# Reading a minibinder's interface with a CopG domain protein

The starting design is a 66-residue minibinder that lies against a helical surface of a bacterial ribbon-helix-helix CopG domain-containing protein. Every structure here, and every gain, loss or tie, is a computational estimate rather than a measurement.

Target sequence: MSEIVSLELPGESLRSAQEVASRTHRRVEDVLVEWIDKAAAEVPVESLSDESILSLCDMQMTDADQETLSRLLSRNRENRLSELERRQLGDLMTVYRRGLVRKAQAWKEAVARGLKASLS

Starting binder: SSELNWSHFTKKDRDAMEKMVISYAVQKGGLDKEGLKKFKEELLKKADKNFSSDQKIFLEMFLEEL

From the binder's N-terminal loop, W6 and F9 rest on target L73. Along helix 1, R14 and E18 make polar contacts, while V21, I22, A25 and V26 cover a largely hydrophobic stretch from target L100 to L119. On helix 3, F58 and F62 meet target M93 and Y96, and E65 forms a salt bridge with target R97.

Each candidate carries mutations in the binder and is compared with the parent sequence, the best design up to that point.

## Around helix 3

Does L66K help or hurt predicted binding? Neither. The binder's terminal leucine only grazes target R97 and V101, and lysine finds no lasting contact, so little appears to be at stake. The parent sequence stays.

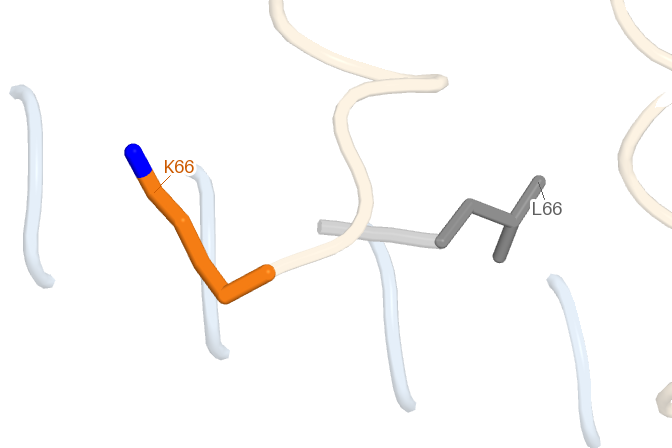
L66K, with no target residue near enough to draw; close-ups show the old side chain in gray, the new one in orange and target residues in blue. Here and below, any dashes link polar atoms that lie close in one sampled model; the discussion ignores those that don't recur across predictions.

Would M61L weaken the modelled hold on the target? No, it likely has no real effect, and it is not kept. Methionine lies against target L89 and makes a backbone hydrogen bond to target R97, whereas leucine merely brushes R97. Binder F9 also loses its backbone bond to target Q66. These contacts seem dispensable.

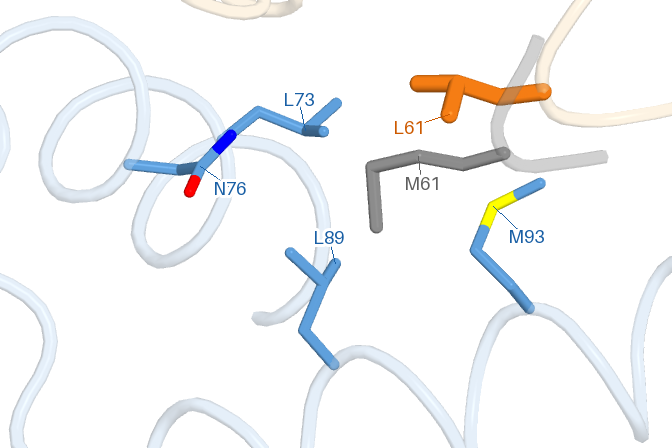
M61L with target L73, N76, L89 and M93.

Is the S23A/I57E candidate a worse predicted binder than the parent sequence? No, it is better, and it becomes the new parent sequence. Position 23 on helix 1 only skims target L119, and position 57 on helix 3 has no consistent partner before or after. Elsewhere, binder R14 trades packing on target M61 for packing on L69 and a hydrogen bond to S70, while binder F9 lets go of target Q66. The benefit may be indirect, and neither mutation can be credited alone.

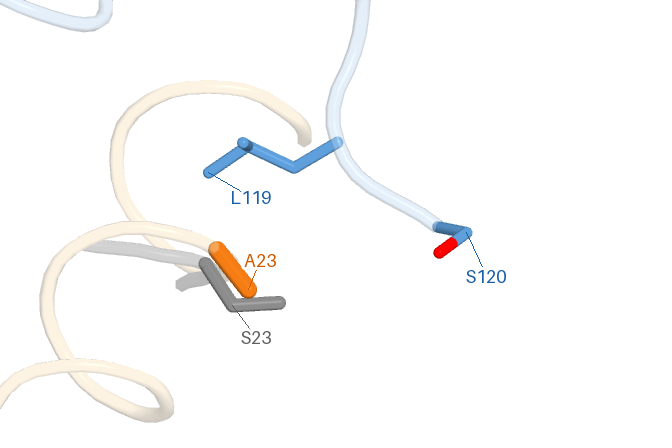
S23A with target L119 and S120.

## Along helix 1

If you were considering ordering N5T/I22V/F58I, should you expect better or worse binding? Worse, so the parent sequence stands. Binder N5 hardly reaches target R77, but I22 nestles among target K103, A104, W107 and L119, and F58 rests on target M93. The candidate has no reliable pose, so the loss cannot be traced to one contact.

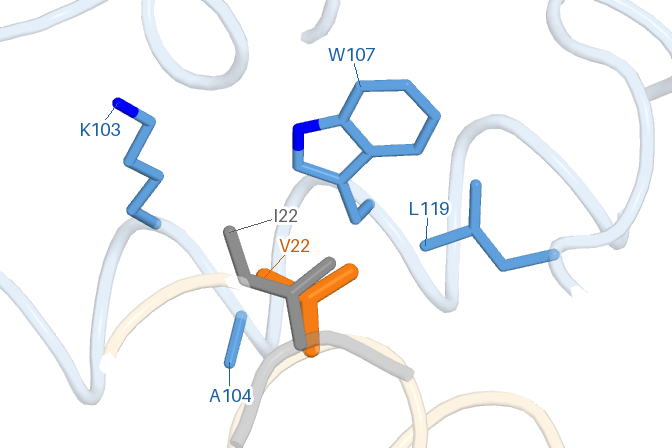
I22V with target K103, A104, W107 and L119.

Does I22V alone help or hurt? It is predicted to hurt, again leaving the pose uncertain, and is dropped. Valine is one carbon shorter than isoleucine and probably fills the space beside target W107 and L119 less well. This mutation could be enough to account for the previous result.

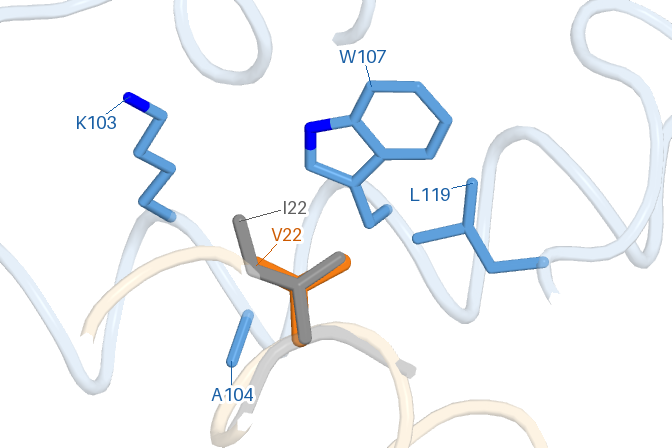
The single mutation I22V with target K103, A104, W107 and L119.

Would R14P with M61L hurt how the binder sticks? Yes, the predicted loss is large, with no dependable pose, and both are rejected. Binder R14 hydrogen-bonds to target Q66, S70 and Y96 and lies against L69 and Y96. Proline cannot reproduce that reach and tends to disrupt helices. M61L was neutral on the starting design, so R14P is the likelier cause.

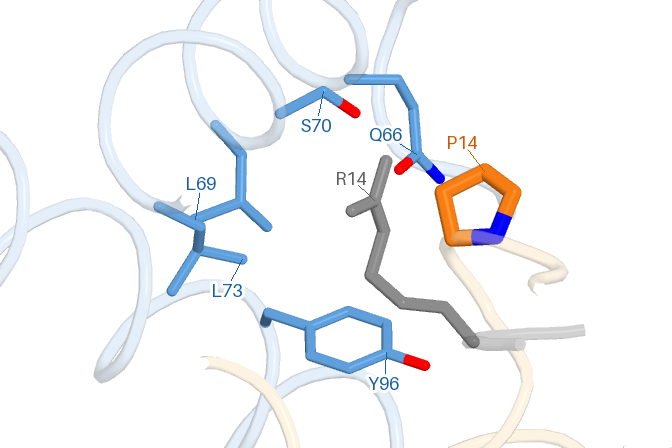
R14P overlaid on the parent's pose, with target Q66, L69, S70, L73 and Y96.

Is E18W/I22Y worse at binding than the parent sequence? Yes, it is computed to be worse and is set aside. W18 gives up glutamate's salt bridge to target K103 and spreads onto A104, W107 and L119, while Y22 shifts from target K103 toward K108. Binder F9 gains target Y96, but V21 loses target L100, and V26 loses target W107 and V111. The bulky rings may crowd their neighbors off the surface.

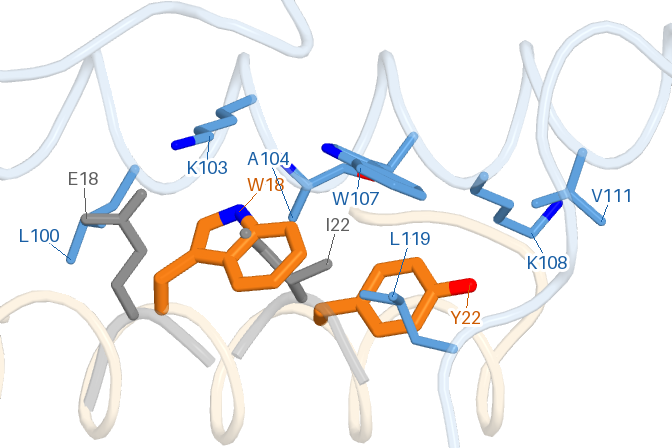
I22Y and E18W with target L100, K103, A104, W107, K108, V111 and L119.

Before ordering E18D/S53D/M61E, would you expect binding to rise or fall? It is predicted to rise, and all three mutations carry forward. D18 exchanges the salt bridge with target K103 for a hydrogen bond to Y96, staying against L100, and binder F9 also settles on target Y96. On helix 3, position 53 remains out of contact and position 61 still only grazes target R97. The contacts with Y96 are a plausible explanation, though no mutation is isolated.

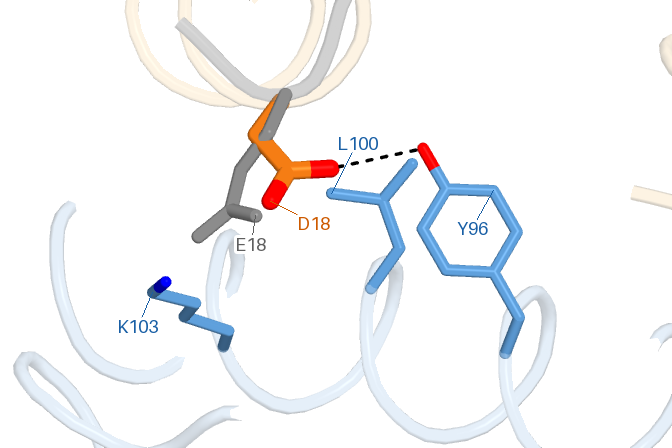
E18D with target Y96, L100 and K103.

Does V26P help or hurt? It hurts badly in the prediction, yields no trustworthy pose and is discarded. Binder V26 sits against target W107 and V111. Proline lacks the backbone NH that a helix uses for hydrogen bonding, so it probably distorts this part of helix 1.

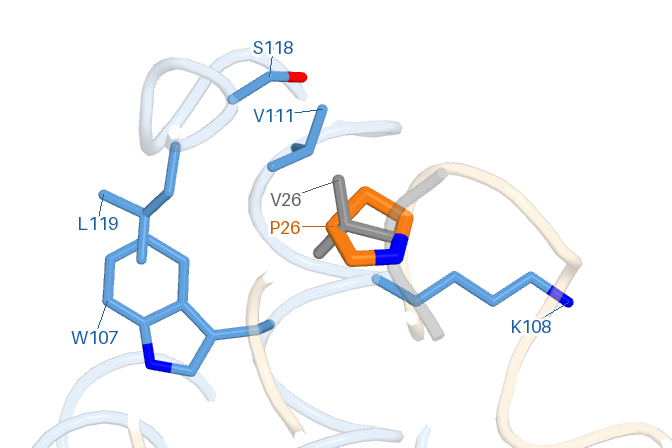
V26P with target W107, K108, V111, S118 and L119.

## Across helices 1 and 3

Would D15S with E61D loosen the predicted grip? No, the result is about the same, and the parent sequence is retained. Neither residue at binder position 15 engages the target, and both acids at 61 make only glancing contact with target R97.

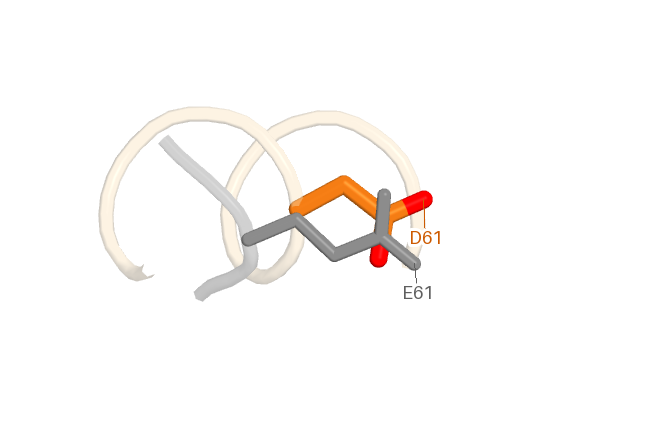
E61D, with no target residue near enough to draw.

Is V21N/F58T a poorer binder than the parent sequence? Yes, it is modelled as far poorer, without a convincing pose, and is not adopted. Binder V21 covers target L100, and F58 covers target M93. Polar replacements probably suit these greasy partners badly, although their separate effects are unknown.

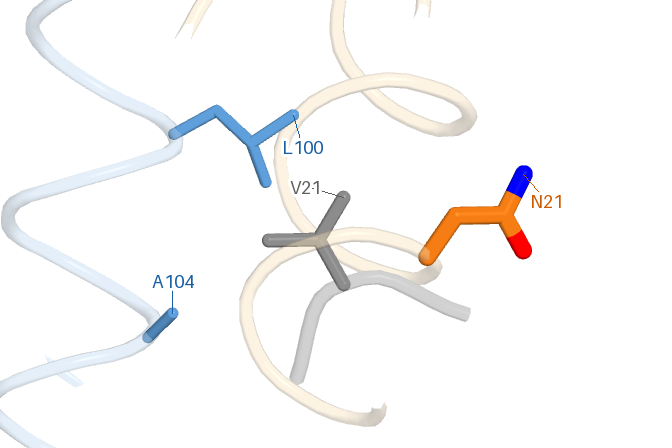
V21N overlaid on the parent's pose, with target L100 and A104.

If V26P/E61I were on your order form, would you expect a gain or a loss? A large predicted loss, with no settled pose, so the parent sequence remains. Binder E61 scarcely touches target R97, whereas V26 contacts target W107 and V111. V26P alone has a similarly large effect, and E61I does not rescue it.

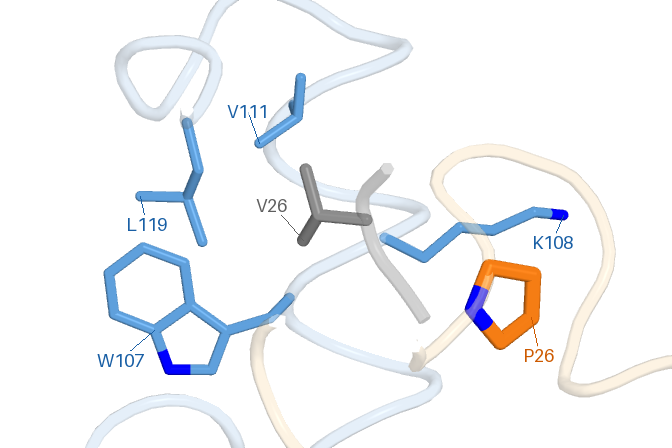
V26P overlaid on the parent's pose, with target W107, K108, V111 and L119.

Does V21G with E65N help or hurt? The pair is predicted to hurt severely, gives no reliable pose and is rejected. Glycine removes the side chain covering target L100 and favors helices poorly, while asparagine lacks the charge for binder E65's salt bridge to target R97. Either could contribute.

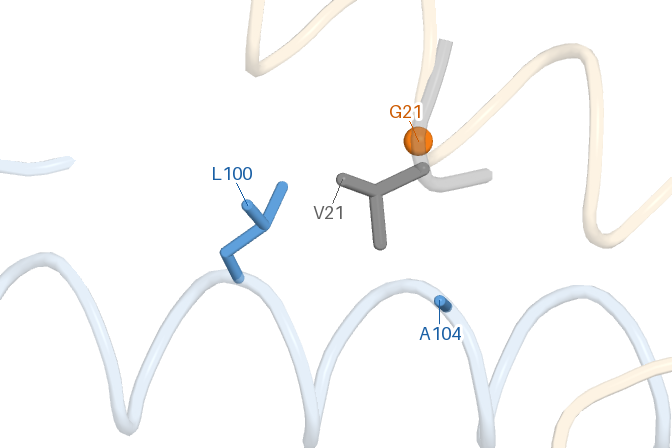
V21G with target L100 and A104.

## The N-terminal loop

Would W6V hurt the binder's attachment? Yes, it is predicted to, and tryptophan stays. In the parent sequence W6 lies on target M93, while the smaller valine just brushes target R77. Binder F9 picks up target Q66 and L69, but R14 loses its contacts with target L69, S70 and the Q66 backbone, returning to target M61. The large ring may help position this whole end of the binder.

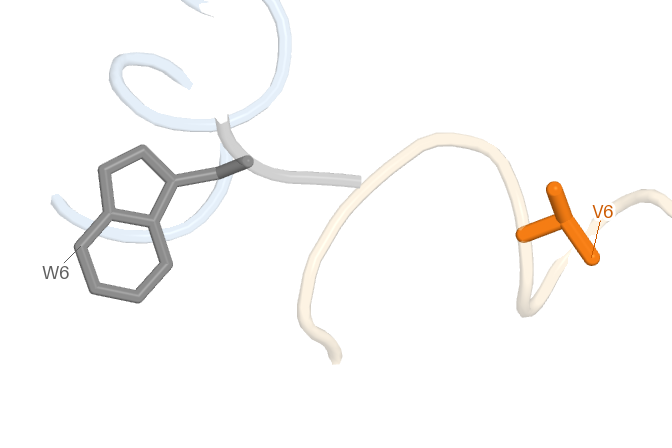
W6V with the old binder overlaid on the new pose and no target residue near enough to draw.

Is L4Y/H8F worse than the parent sequence? No, its predicted binding is equivalent, and neither mutation is kept. Binder position 4 stays clear of the target, and phenylalanine at 8 leans on target R77 as histidine does, apparently swapping like for like.

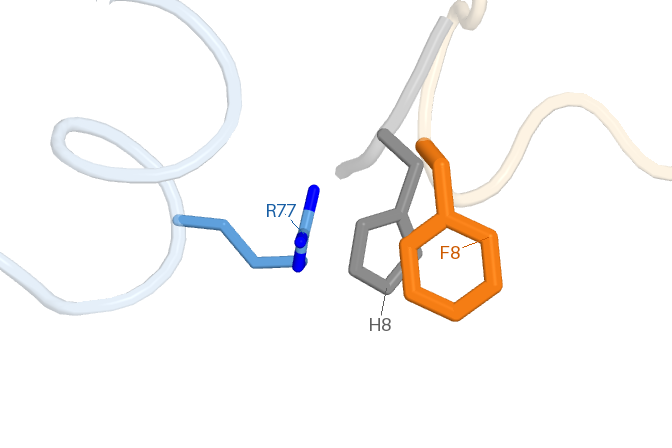
H8F with target R77.

## Helix 3 and the shared binding face

Thinking of ordering F58L, should you expect tighter or weaker binding? Much tighter, by prediction, and it becomes the parent sequence. Phenylalanine rests on target M93, whereas leucine lies along target R97. Binder E61 now forms a salt bridge with R97, and binder F62 and E65 reach target V101. Binder L66 leaves V101, and R14 loses backbone-mediated bonds with target Q66 and Y96. A smaller side chain that is still hydrophobic seems to let helix 3 seat better.

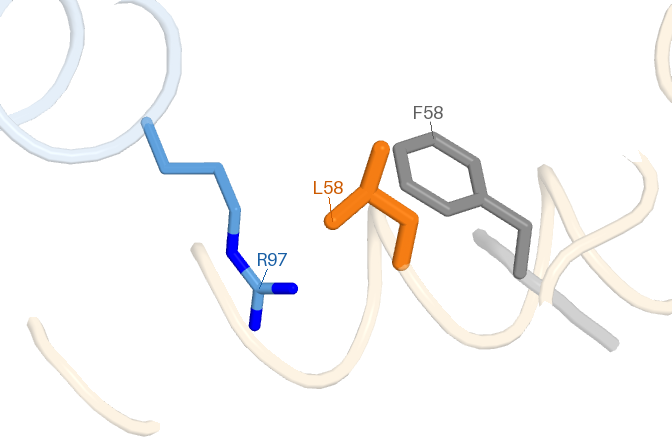
F58L with target R97, the old binder overlaid on the new pose.

Does D54E help or hurt? Neither, in the prediction, so aspartate stays. Binder D54 pairs with target R77 in the starting design but has no lasting partner in this parent sequence, and the longer glutamate finds none either.

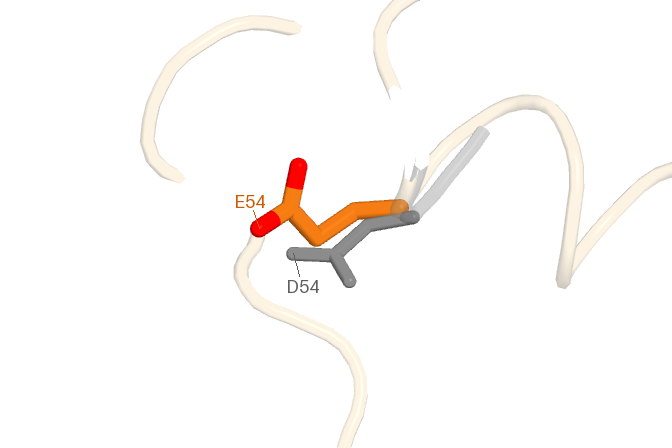
D54E, with no target residue near enough to draw.

Would A25L/L58E/F62L hurt binding? Yes, the predicted drop is large, and the candidate is rejected. L25 keeps alanine's contact with target A104, but E58 leaves target R97, and L62 gives up phenylalanine's spread over target Y96, R97, L100 and V101. The pose moves, and new contacts from binder M17 and D18 do not compensate. Lost hydrophobic packing on helix 3 is a likely cause, though the mutations are not separated.

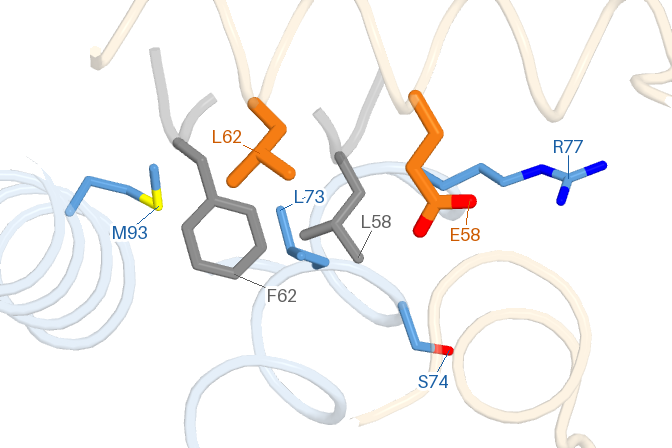
F62L and L58E with target L73, S74, R77 and M93, the old binder overlaid on the new pose.

Is F9Q/I22W/E65S worse than the parent sequence? Yes, it is predicted to be much worse and is not taken up. The binder shifts position: Q9 loses phenylalanine's hold on target M93 and Y96, W22 retains only target W107, and S65 hardly reaches target V101. With packing eroded in several places, no single mutation takes the blame.

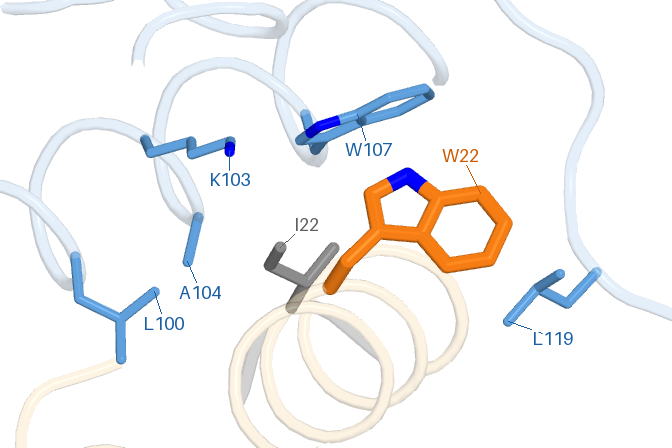
I22W with target L100, K103, A104, W107 and L119.

## What the target wants

The best design carries E18D, S23A, S53D, I57E, F58L and M61E. Its predicted binding is far better than that of the starting design, and its interface is modelled with confidence.

Final binder: SSELNWSHFTKKDRDAMDKMVIAYAVQKGGLDKEGLKKFKEELLKKADKNFSDDQKELLEEFLEEL

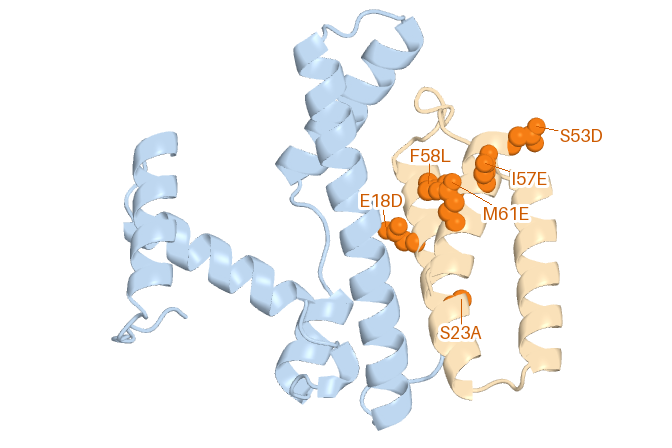
The final complex, with the target in pale blue, the binder in pale orange and the side chains that differ from the start as orange spheres.

The predictions favor hydrophobic side chains of well-matched size. Single mutations give the clearest evidence: leucine at binder position 58 against target R97, isoleucine at 22 among target K103, A104, W107 and L119, valine rather than proline at 26 against target W107 and V111, and tryptophan at 6 over target L73 and M93. Combined mutations also argue for keeping binder F9, V21 and F62 over the surface formed by target M93, Y96, L100 and V101.

The favored polar contacts are binder R14 with target Q66 and S70, D18 with target Y96, and E61 with target R97, although position 61 tolerates substitution before F58L brings that salt bridge into place. The changes tried at binder positions 4, 8, 15, 54 and 66 make little difference.

The predictions argue against proline in helix 1, a smaller residue at 6 or 22, and combinations that put bulky rings at 22 or strip hydrophobic side chains from 9, 21 or 58.